Designing an antibody Fv against a NIPSNAP family protein

This site on a NIPSNAP family protein from Gordonia jinghuaiqii posed a problem of mixed chemistry. Glutamates, lysines and arginines lay among small nonpolar patches, so a binder had to cover those patches while accommodating charges of both signs.

Target sequence: MIFEIRDYVAVPGKLPALISLFNEVSKPLMGKHELELVTAGMTCIGEDAFNGISYTIRFADLGDLDAKWSAFLSDPVWVTELAARTADGPIVGKMTRRVFDETPFGTIA

Starting Fv: VH: QVQLQQSGPELVRPGVSVKISCKGSGYTFTSKRMHWVKQSHAESLEWIGVINPFYLRTNYNQKFKDKATMTVDISSSTAYLELARLTSEDSAIYYCARSLTDGKTFDYWGQGTLVTVSS VL: DIVMTQTPKFLLVSAGDKVTITCKASQSIYDFATWYQQKPGQSPKLLIYYADKRYAGVPDRFTGSGYGTDFTFTISTVQAEDLAVYFCQQSRSDTPTFGGGTKVEIK

Structure prediction before any mutation:
């Protein structure tokens, strides 16, 4: 299994729009395309506190990650809703991603 | 063969609690979320909530948050629904339902458990 | 909560007729519409999900369509075994909600 962490920093003043995009569009589509959401949260302490979100998705491997993200990104719901919600400018200022391999550590009870 | 086997009918007095069971077989119990649905009459289905047996996380319909408690026993592949402080309005058929991997499409349903609250 | 308004409430039809059932959502549910069949004395059974996808083993006479707020479920050539109550459901929100059901009877 591998885990992808995505960190998003909102454009100033756009955190409510970013959270709305995630809750109303991204999360339902992650369900539809079987992107297994492990956790999600808003940054409360640290850099970009109260201006960013982070979420973690579990995949079987990199092939699974690629197939599921490809299906998500090509879904007409995503294309249409993202375009509508960003018509007046971008919502995301910065996005970073990291992929972790759990294999070296085994099961953490 | 996927099967959801629910506990039998309950006839109870107002004010008591009841605990309904749903045993899943024919699949890996922790791989799919379990939902509970209330059917008050032929045209009335209401979603109660979902439990994820892998992460042990729950989400309740706000209407049922003070009425229902969902738990699982992973070792017996059994989900439970507890209904508290029963009234006549709680008389219904209660279904467990498994969802697809999307967590939202109910592909297998238990046979239902009739709960009758006598006044 | 997203309200699903299902019409008609009741249909009496002859074998071979086309059955059309509609659901209207109080707000957009994109394509997150699901259709279930509940035969007398049985549990609900999945027929259609994500508006137009037929579940495995479901006959071709059952179809669904729609996007946004208006959804249609069709039985192209109804058969005697299709006597049931049919329910729509939205799954866009974290609280799924069902339509009020349509009872289909065959004369």
């Amino acid at each position: 299994m591998i885990f992808e962490i995505r960190d998003y920093v909102a454009v100033p003043g756009k955190l409510p729009a970013l959270i709305s995009l995630f809750n109303e569009v991204s999360k339902p589509l992650m369900g539809k395309h079987e992107l297994e959401l492990v956790t999600a949260g808003m940054t409360c302490i640290g850099e970009d506190a109260f201006n960013g979100i982070s979420y973690t998705i579990r995949f079987a491997d990199l092939g699974d990650l690629d197939a599921k993200w490809s299906a998500f990104l090509s879904d007409p719901v995503w294309v249409t809703e993202l375009a509508a919600r960003t018509a007046d400018g971008p919502i995301v200022g910065k996005m970073t991603r990291r992929v972790f391999d759990e294999t070296p550590f085994g099961t953490i009870a | 063969q996927v099967q959801l086997q629910q506990s039998g009918p309950e006839l109870v007095r107002p004010g008591v609690s009841v605990k309904i069971s749903c045993k899943g077989s024919g699949y890996t119990f922790t791989s799919k979320r379990m939902h509970w649905v209330k059917q008050s009459h032929a045209e009335s289905l209401e979603w109660i909530g979902v439990i994820n047996p892998f992460y042990l996380r729950t989400n309740y319909n706000q209407k049922f948050k003070d009425k229902a408690t969902m738990t699982v026993d992973i070792s017996s592949s059994t989900a439970y629904l507890e209904l508290a402080r029963l009234t006549s309005e709680d008389s219904a058929i209660y279904y467990c339902a498994r969802s697809l991997t999307d967590g939202k499409t109910f592909d297998y349903w238990g046979q239902g458990t009739l709960v009758t609250v006598s006044s | 909560d997203i309200v699903m308004t299902q019409t008609p409430k009741f249909l009496l039809v002859s074998a071979g007729d086309k059955v059309t059932i509609t659901c209207k959502a109080s707000q957009s549910i994109y394509d997150f519409a699901t259709w279930y069949q509940q035969k007398p004395g049985q549990s609900p059974k999945l027929l259609i999900y994500y508006a137009d996808k037929r579940y495995a083993g479901v006959p071709d006479r059952f179809t669904g369509s729609g996007y946004g707020t208006d959804f249609t479920f069709t039985i192209s050539t109804v058969q005697a075994e299709d006597l049931a109550v049919y329910f729509c459901q939205q799954s866009r929100s974290d609280t799924p909600t069902f339509g009020g059901g349509t009872k289909v009877e065959i004369k």

All contacts and outcomes here came from computed structures assessed at the interface, and none was measured. Binder residues carry H: (heavy) or L: (light), numbered sequentially along each chain; target residues have no prefix.

Initially, the light chain faced the target's helical residues, including E24, K27, P28, K32, V77 and E81. The heavy chain covered G31, loop residues E34 and E36, and strand residues V38 and R58. Each step modified the best design so far, the current lead.

Step 1. With H:T101->N in CDR-H3, the binder was predicted to bind more avidly. Threonine and asparagine both rested against E34, so the contacts left the gain unexplained, although an amide is a reasonable neighbour for a carboxylate. This variant became the current lead.

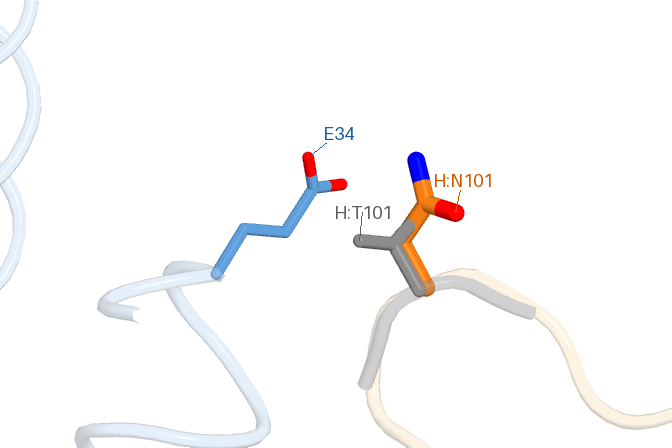
H:T101->N beside E34, with the old side chain gray, the new one orange and target residues blue. Dashes in these pictures mark polar contacts in a single prediction; the discussion ignores those that don't recur across predictions.

Step 2. The variant combining H:N101->S, L:Y30->D, L:D31->N and L:D94->P was modelled as a much weaker binder. It had no reliable pose. In the current lead, L:Y30 of CDR-L1 hydrogen-bonded to the E24 backbone and lay against E24, V77 and E81, while L:D31 paired with K32 and L:D94 of CDR-L3 with K27. Removing a ring and two carboxylates while shortening H:N101 left no single identifiable cause.

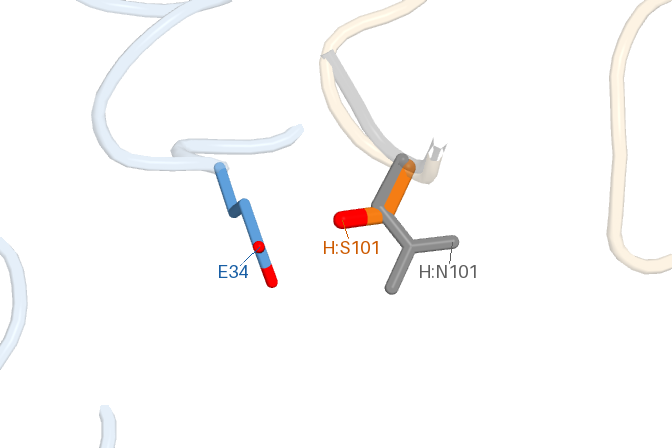
H:N101->S near E34, with the variant overlaid on the earlier design's pose.

Step 3. H:R57->T with L:F32->D seemed, in the prediction, to bind far less strongly than the current lead. No dependable complex emerged. H:R57 in CDR-H2 had hydrogen-bonded to the backbone of L37 and V38, and L:F32 in CDR-L1 had covered P28, L29 and K32. Threonine may have lacked the reach, and aspartate probably suited that largely nonpolar patch poorly.

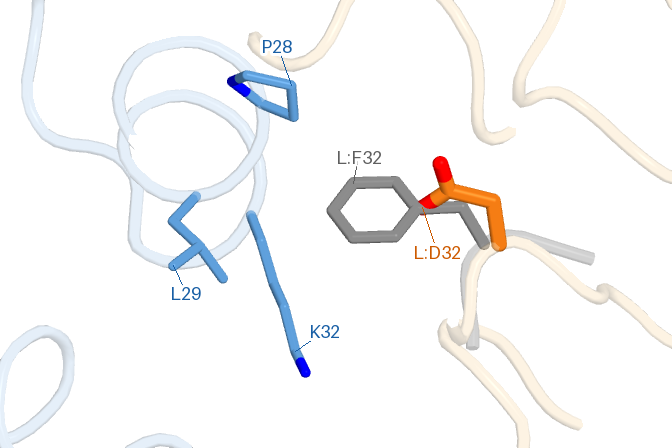
L:F32->D with P28, L29 and K32.

Step 4. H:F54->R in CDR-H2 was compared with the current lead, and its predicted binding was judged about equivalent. Phenylalanine had leaned on R58; arginine formed a salt bridge with E36 but brought positive charge close to R58. Attraction and repulsion may have cancelled, and the substitution was not kept at this step.

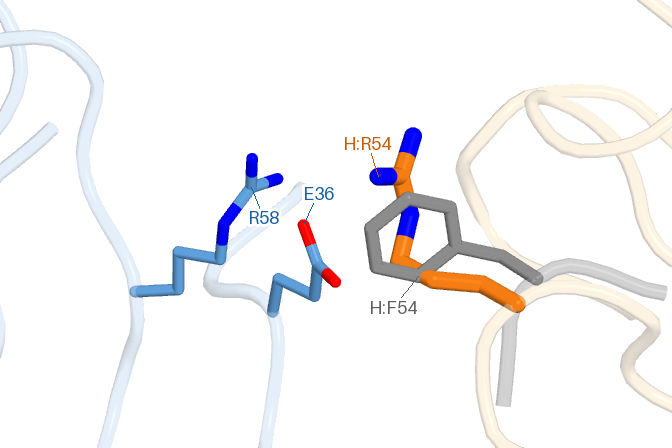
H:F54->R with E36 and R58.

Step 5. After L:Y30->Q and L:D94->E, predicted binding deteriorated sharply. The model could not place the binder with confidence. Glutamine could still donate a hydrogen bond but offered no ring to V77 and E81, while glutamate lengthened the partner of K27. Either might have contributed.

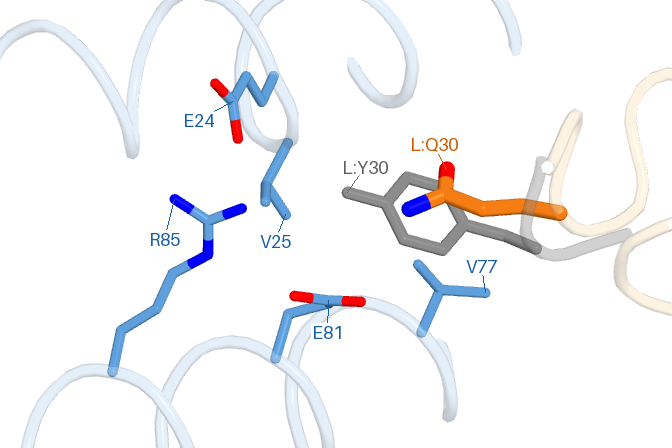
L:Y30->Q amid E24, V25, V77, E81 and R85.

Step 6. After L:Y30->E alone, the expected affinity was much lower. The pose was again uncertain, this time through one substitution. Glutamate gave up the ring and hydroxyl and would have put negative charge near E24 and E81, a plausible double penalty.

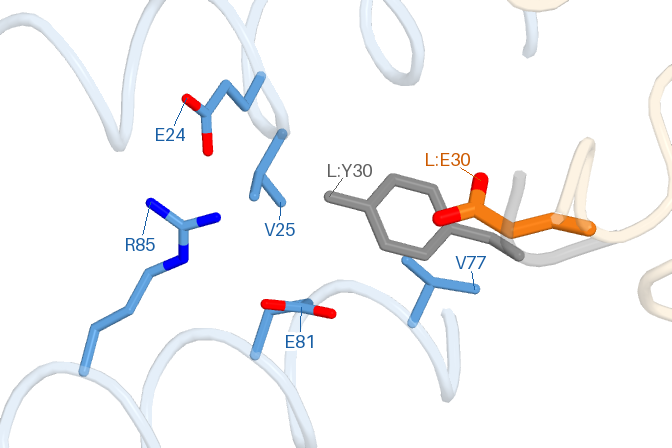
L:Y30->E with E24, V77 and E81 among the surrounding target residues.

Step 7. With L:Y30->E and L:D94->N together, the binder was predicted to bind far less avidly. Neutralising the partner of K27 did not restore a credible pose. Because L:Y30->E had been so costly alone, this said little about L:D94.

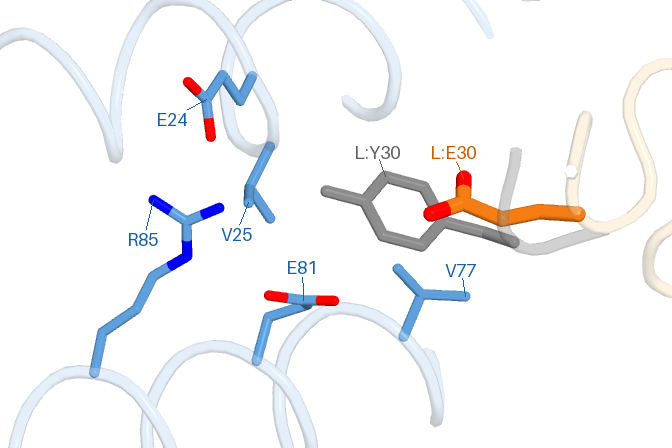
L:Y30->E near E24, V25, V77, E81 and R85.

Step 8. The variant with H:D102->S in CDR-H3 and L:F32->Y appeared a much weaker binder when modelled. Serine settled against G31, where aspartate had only grazed G31 and K32. Tyrosine kept the P28 contact but lost L29 and K32, perhaps because its hydroxyl fitted poorly there.

The wider interface also shifted. H:G103 gained a backbone hydrogen bond with G31, L:Y30 switched its bond from E24 to E81, and L:R92 approached the like-charged R85. H:Y55 stopped packing against E36, and H:R57 lost its L37 bond. Neither substitution could be blamed alone.

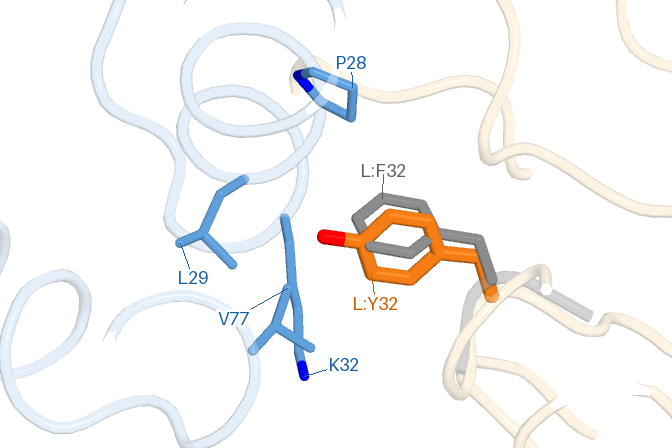
L:F32->Y with P28, L29, K32 and V77.

Step 9. H:R57->Q, H:N101->A, L:Y30->R and L:D94->M together seemed to bind much less strongly in the model. No trustworthy arrangement was found. These positions had contacted both sides of the site, including V38, E34, E24 and K27, so their individual effects were inseparable.

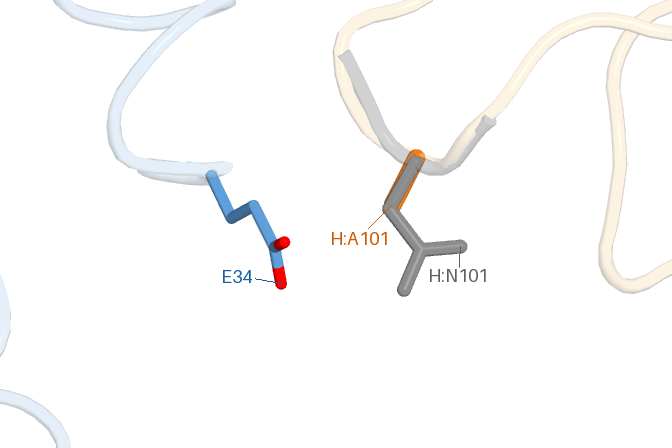
H:N101->A near E34, with the variant superimposed on the earlier design's pose.

Step 10. L:Y30->F with L:D94->N was set against the current lead, and its computed binding was judged far worse. Phenylalanine still lay on V77 and E81 but, lacking the hydroxyl, lost the bond to E24. Asparagine merely brushed K27. H:R57 also lost its L37 bond, and L:R92 neared R85. The ring may have preserved the pose, but both polar losses remained suspects.

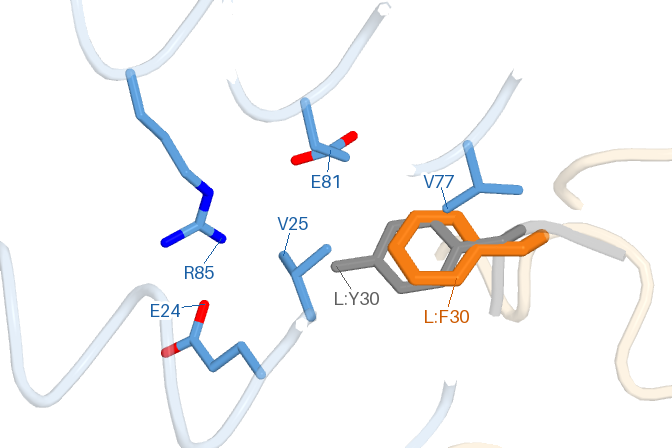
L:Y30->F among E24, V25, V77, E81 and R85.

Step 11. Following H:D102->R, L:Y30->L, L:D31->F and L:R92->P, modelled binding deteriorated greatly. The binder's placement was unresolved. Leucine and phenylalanine could not supply the bond to E24 or the salt bridge with K32, and proline might have distorted CDR-L3, where L:R92 had rested on P28. Any effect of H:D102->R was obscured.

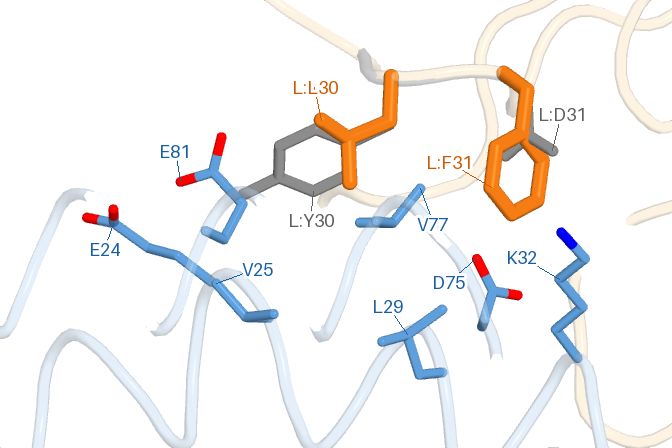
L:Y30->L and L:D31->F near E24, L29, K32, V77 and E81, with the variant overlaid on the earlier design's pose.

Step 12. After L:D31->N and L:D94->E, predicted affinity was far lower. Asparagine gave up the K32 salt bridge and only skimmed K32 and V77, whereas glutamate kept the bridge to K27. L:R92 gained a bridge to E24, and H:R57 lost its L37 bond. The missing charge at L:31 was a plausible cause, though it was not isolated.

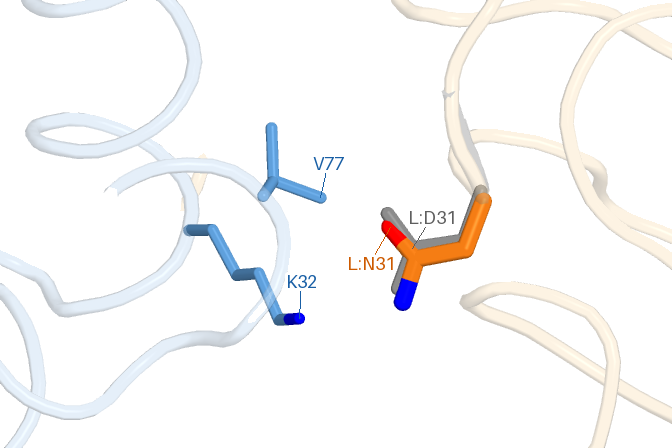
L:D31->N beside K32 and V77.

Step 13. With H:N101->K and L:R92->K, the binder was expected to bind more avidly. H:K101 lay against E34 as asparagine had, without a salt bridge. L:K92 paired with E24, whereas arginine had rested on P28. That pairing may have helped, but the credit belonged to both substitutions jointly, and both entered the current lead.

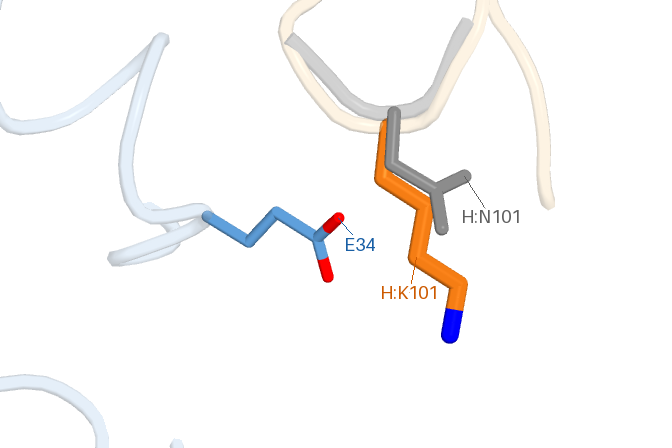
H:N101->K beside E34.

Step 14. The variant carrying H:F54->R, H:K101->N, H:D102->R and L:S93->G was modelled as a stronger binder. H:R102 went from aspartate's glancing contact to lying along G31, E34 and E36, with a salt bridge to E36. It and H:G103 made backbone hydrogen bonds with G31, while the restored H:N101 bonded to the K32 backbone and touched K32 and E34. H:R54 also paired with E36, still close to R58.

Neither residue at L:93 in CDR-L3 made steady contact, and H:R57 lost its L37 bond. Positive charge near the acidic loop and closer backbone pairing probably helped, though no substitution could claim the gain alone. All four were carried forward.

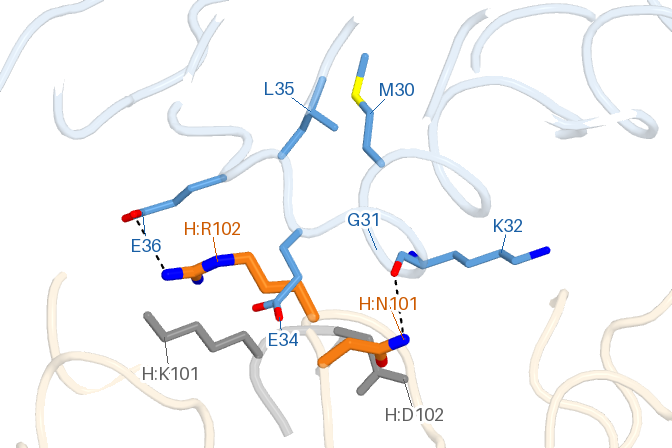
H:D102->R and H:K101->N along M30, G31, K32, E34, L35 and E36.

Step 15. The L:Y30->D variant seemed, by prediction, to bind far less strongly than the current lead. It lacked a convincing pose even with the revised heavy chain. As in step 6, a carboxylate between E24 and E81 was probably a poor replacement for tyrosine's ring and hydrogen bond.

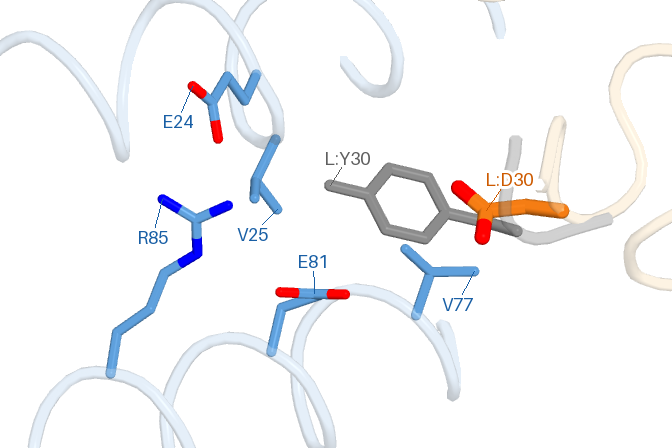
L:Y30->D with E24, V25, V77, E81 and R85.

Step 16. H:G103->H with L:Y50->I was weighed against the current lead, and its predicted binding was judged much worse. Isoleucine in CDR-L2 still touched K32, as tyrosine had. Histidine made no lasting contact: H:103 and H:R102 both lost their backbone bonds with G31, and H:N101 let go of K32. Glycine may have allowed a loop shape that histidine could not, although L:Y50->I might also have contributed.

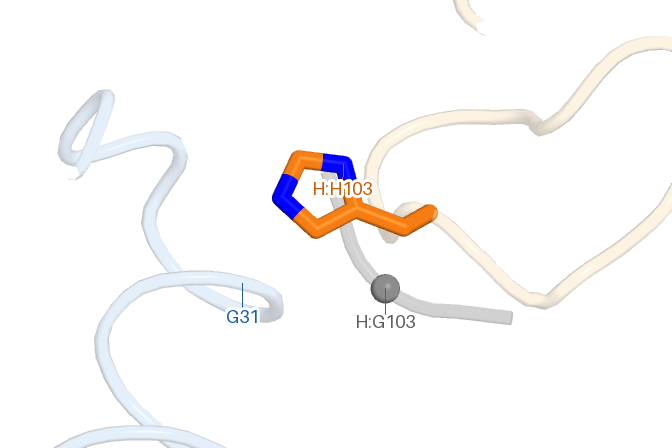
H:G103->H near G31.

Step 17. After L:Y30->R and L:D31->Y, predicted binding deteriorated steeply. No reliable pose remained. Arginine's charge might have suited E24 and E81, but it came without tyrosine's ring, and the partner of K32 was removed at the same time.

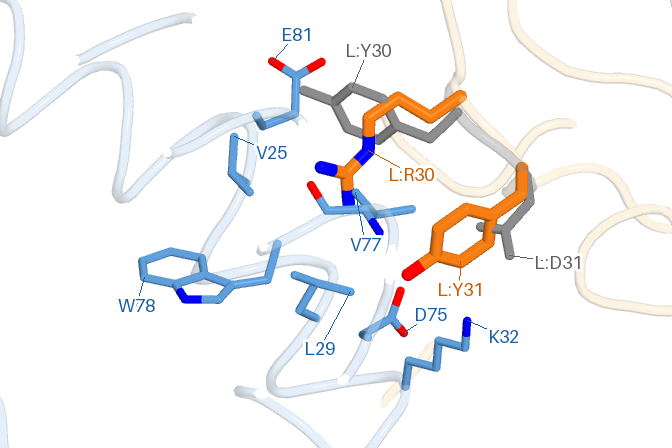
L:Y30->R and L:D31->Y near V25, K32, V77, W78 and E81, with the variant laid over the earlier design's pose.

The best design overall came from step 14 and was predicted to bind far better than the starting Fv. It carried H:F54->R, H:T101->N, H:D102->R, L:R92->K and L:S93->G. Its confidently modelled interface also included a salt bridge from H:K32 in CDR-H1 to E34.

Final Fv: VH: QVQLQQSGPELVRPGVSVKISCKGSGYTFTSKRMHWVKQSHAESLEWIGVINPRYLRTNYNQKFKDKATMTVDISSSTAYLELARLTSEDSAIYYCARSLNRGKTFDYWGQGTLVTVSS VL: DIVMTQTPKFLLVSAGDKVTITCKASQSIYDFATWYQQKPGQSPKLLIYYADKRYAGVPDRFTGSGYGTDFTFTISTVQAEDLAVYFCQQSKGDTPTFGGGTKVEIK

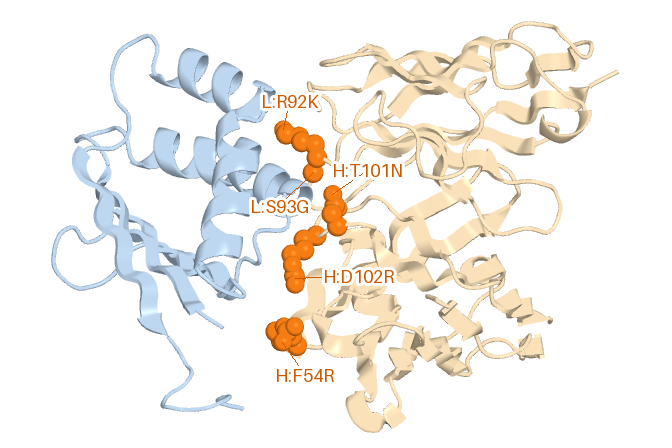
The whole final complex, with the target pale blue, the binder pale orange and side chains that differ from the start as orange spheres.

The predictions favored tyrosine at L:30 most clearly, with its ring on V77 and E81 and its hydrogen bond to the E24 backbone. Every variant replacing it fared far worse, and acids there did so unaided. Evidence from combined substitutions also supported phenylalanine at L:32 over P28 and L29, aspartates at L:31 and L:94 for K32 and K27, and lysine at L:92 for E24.

On the heavy chain, the predictions favored asparagine at H:101, arginine at H:102 and glycine at H:103, pairing with the backbone of G31 and K32 and bringing positive charge to E36. H:Y55 and H:R57 held E36 and V38, while H:54 accepted phenylalanine or arginine. The changes to avoid were losing the CDR-L1 aromatics, placing acid near E24 and E81 and, less certainly, removing the lysines' partners or adding bulk at H:103.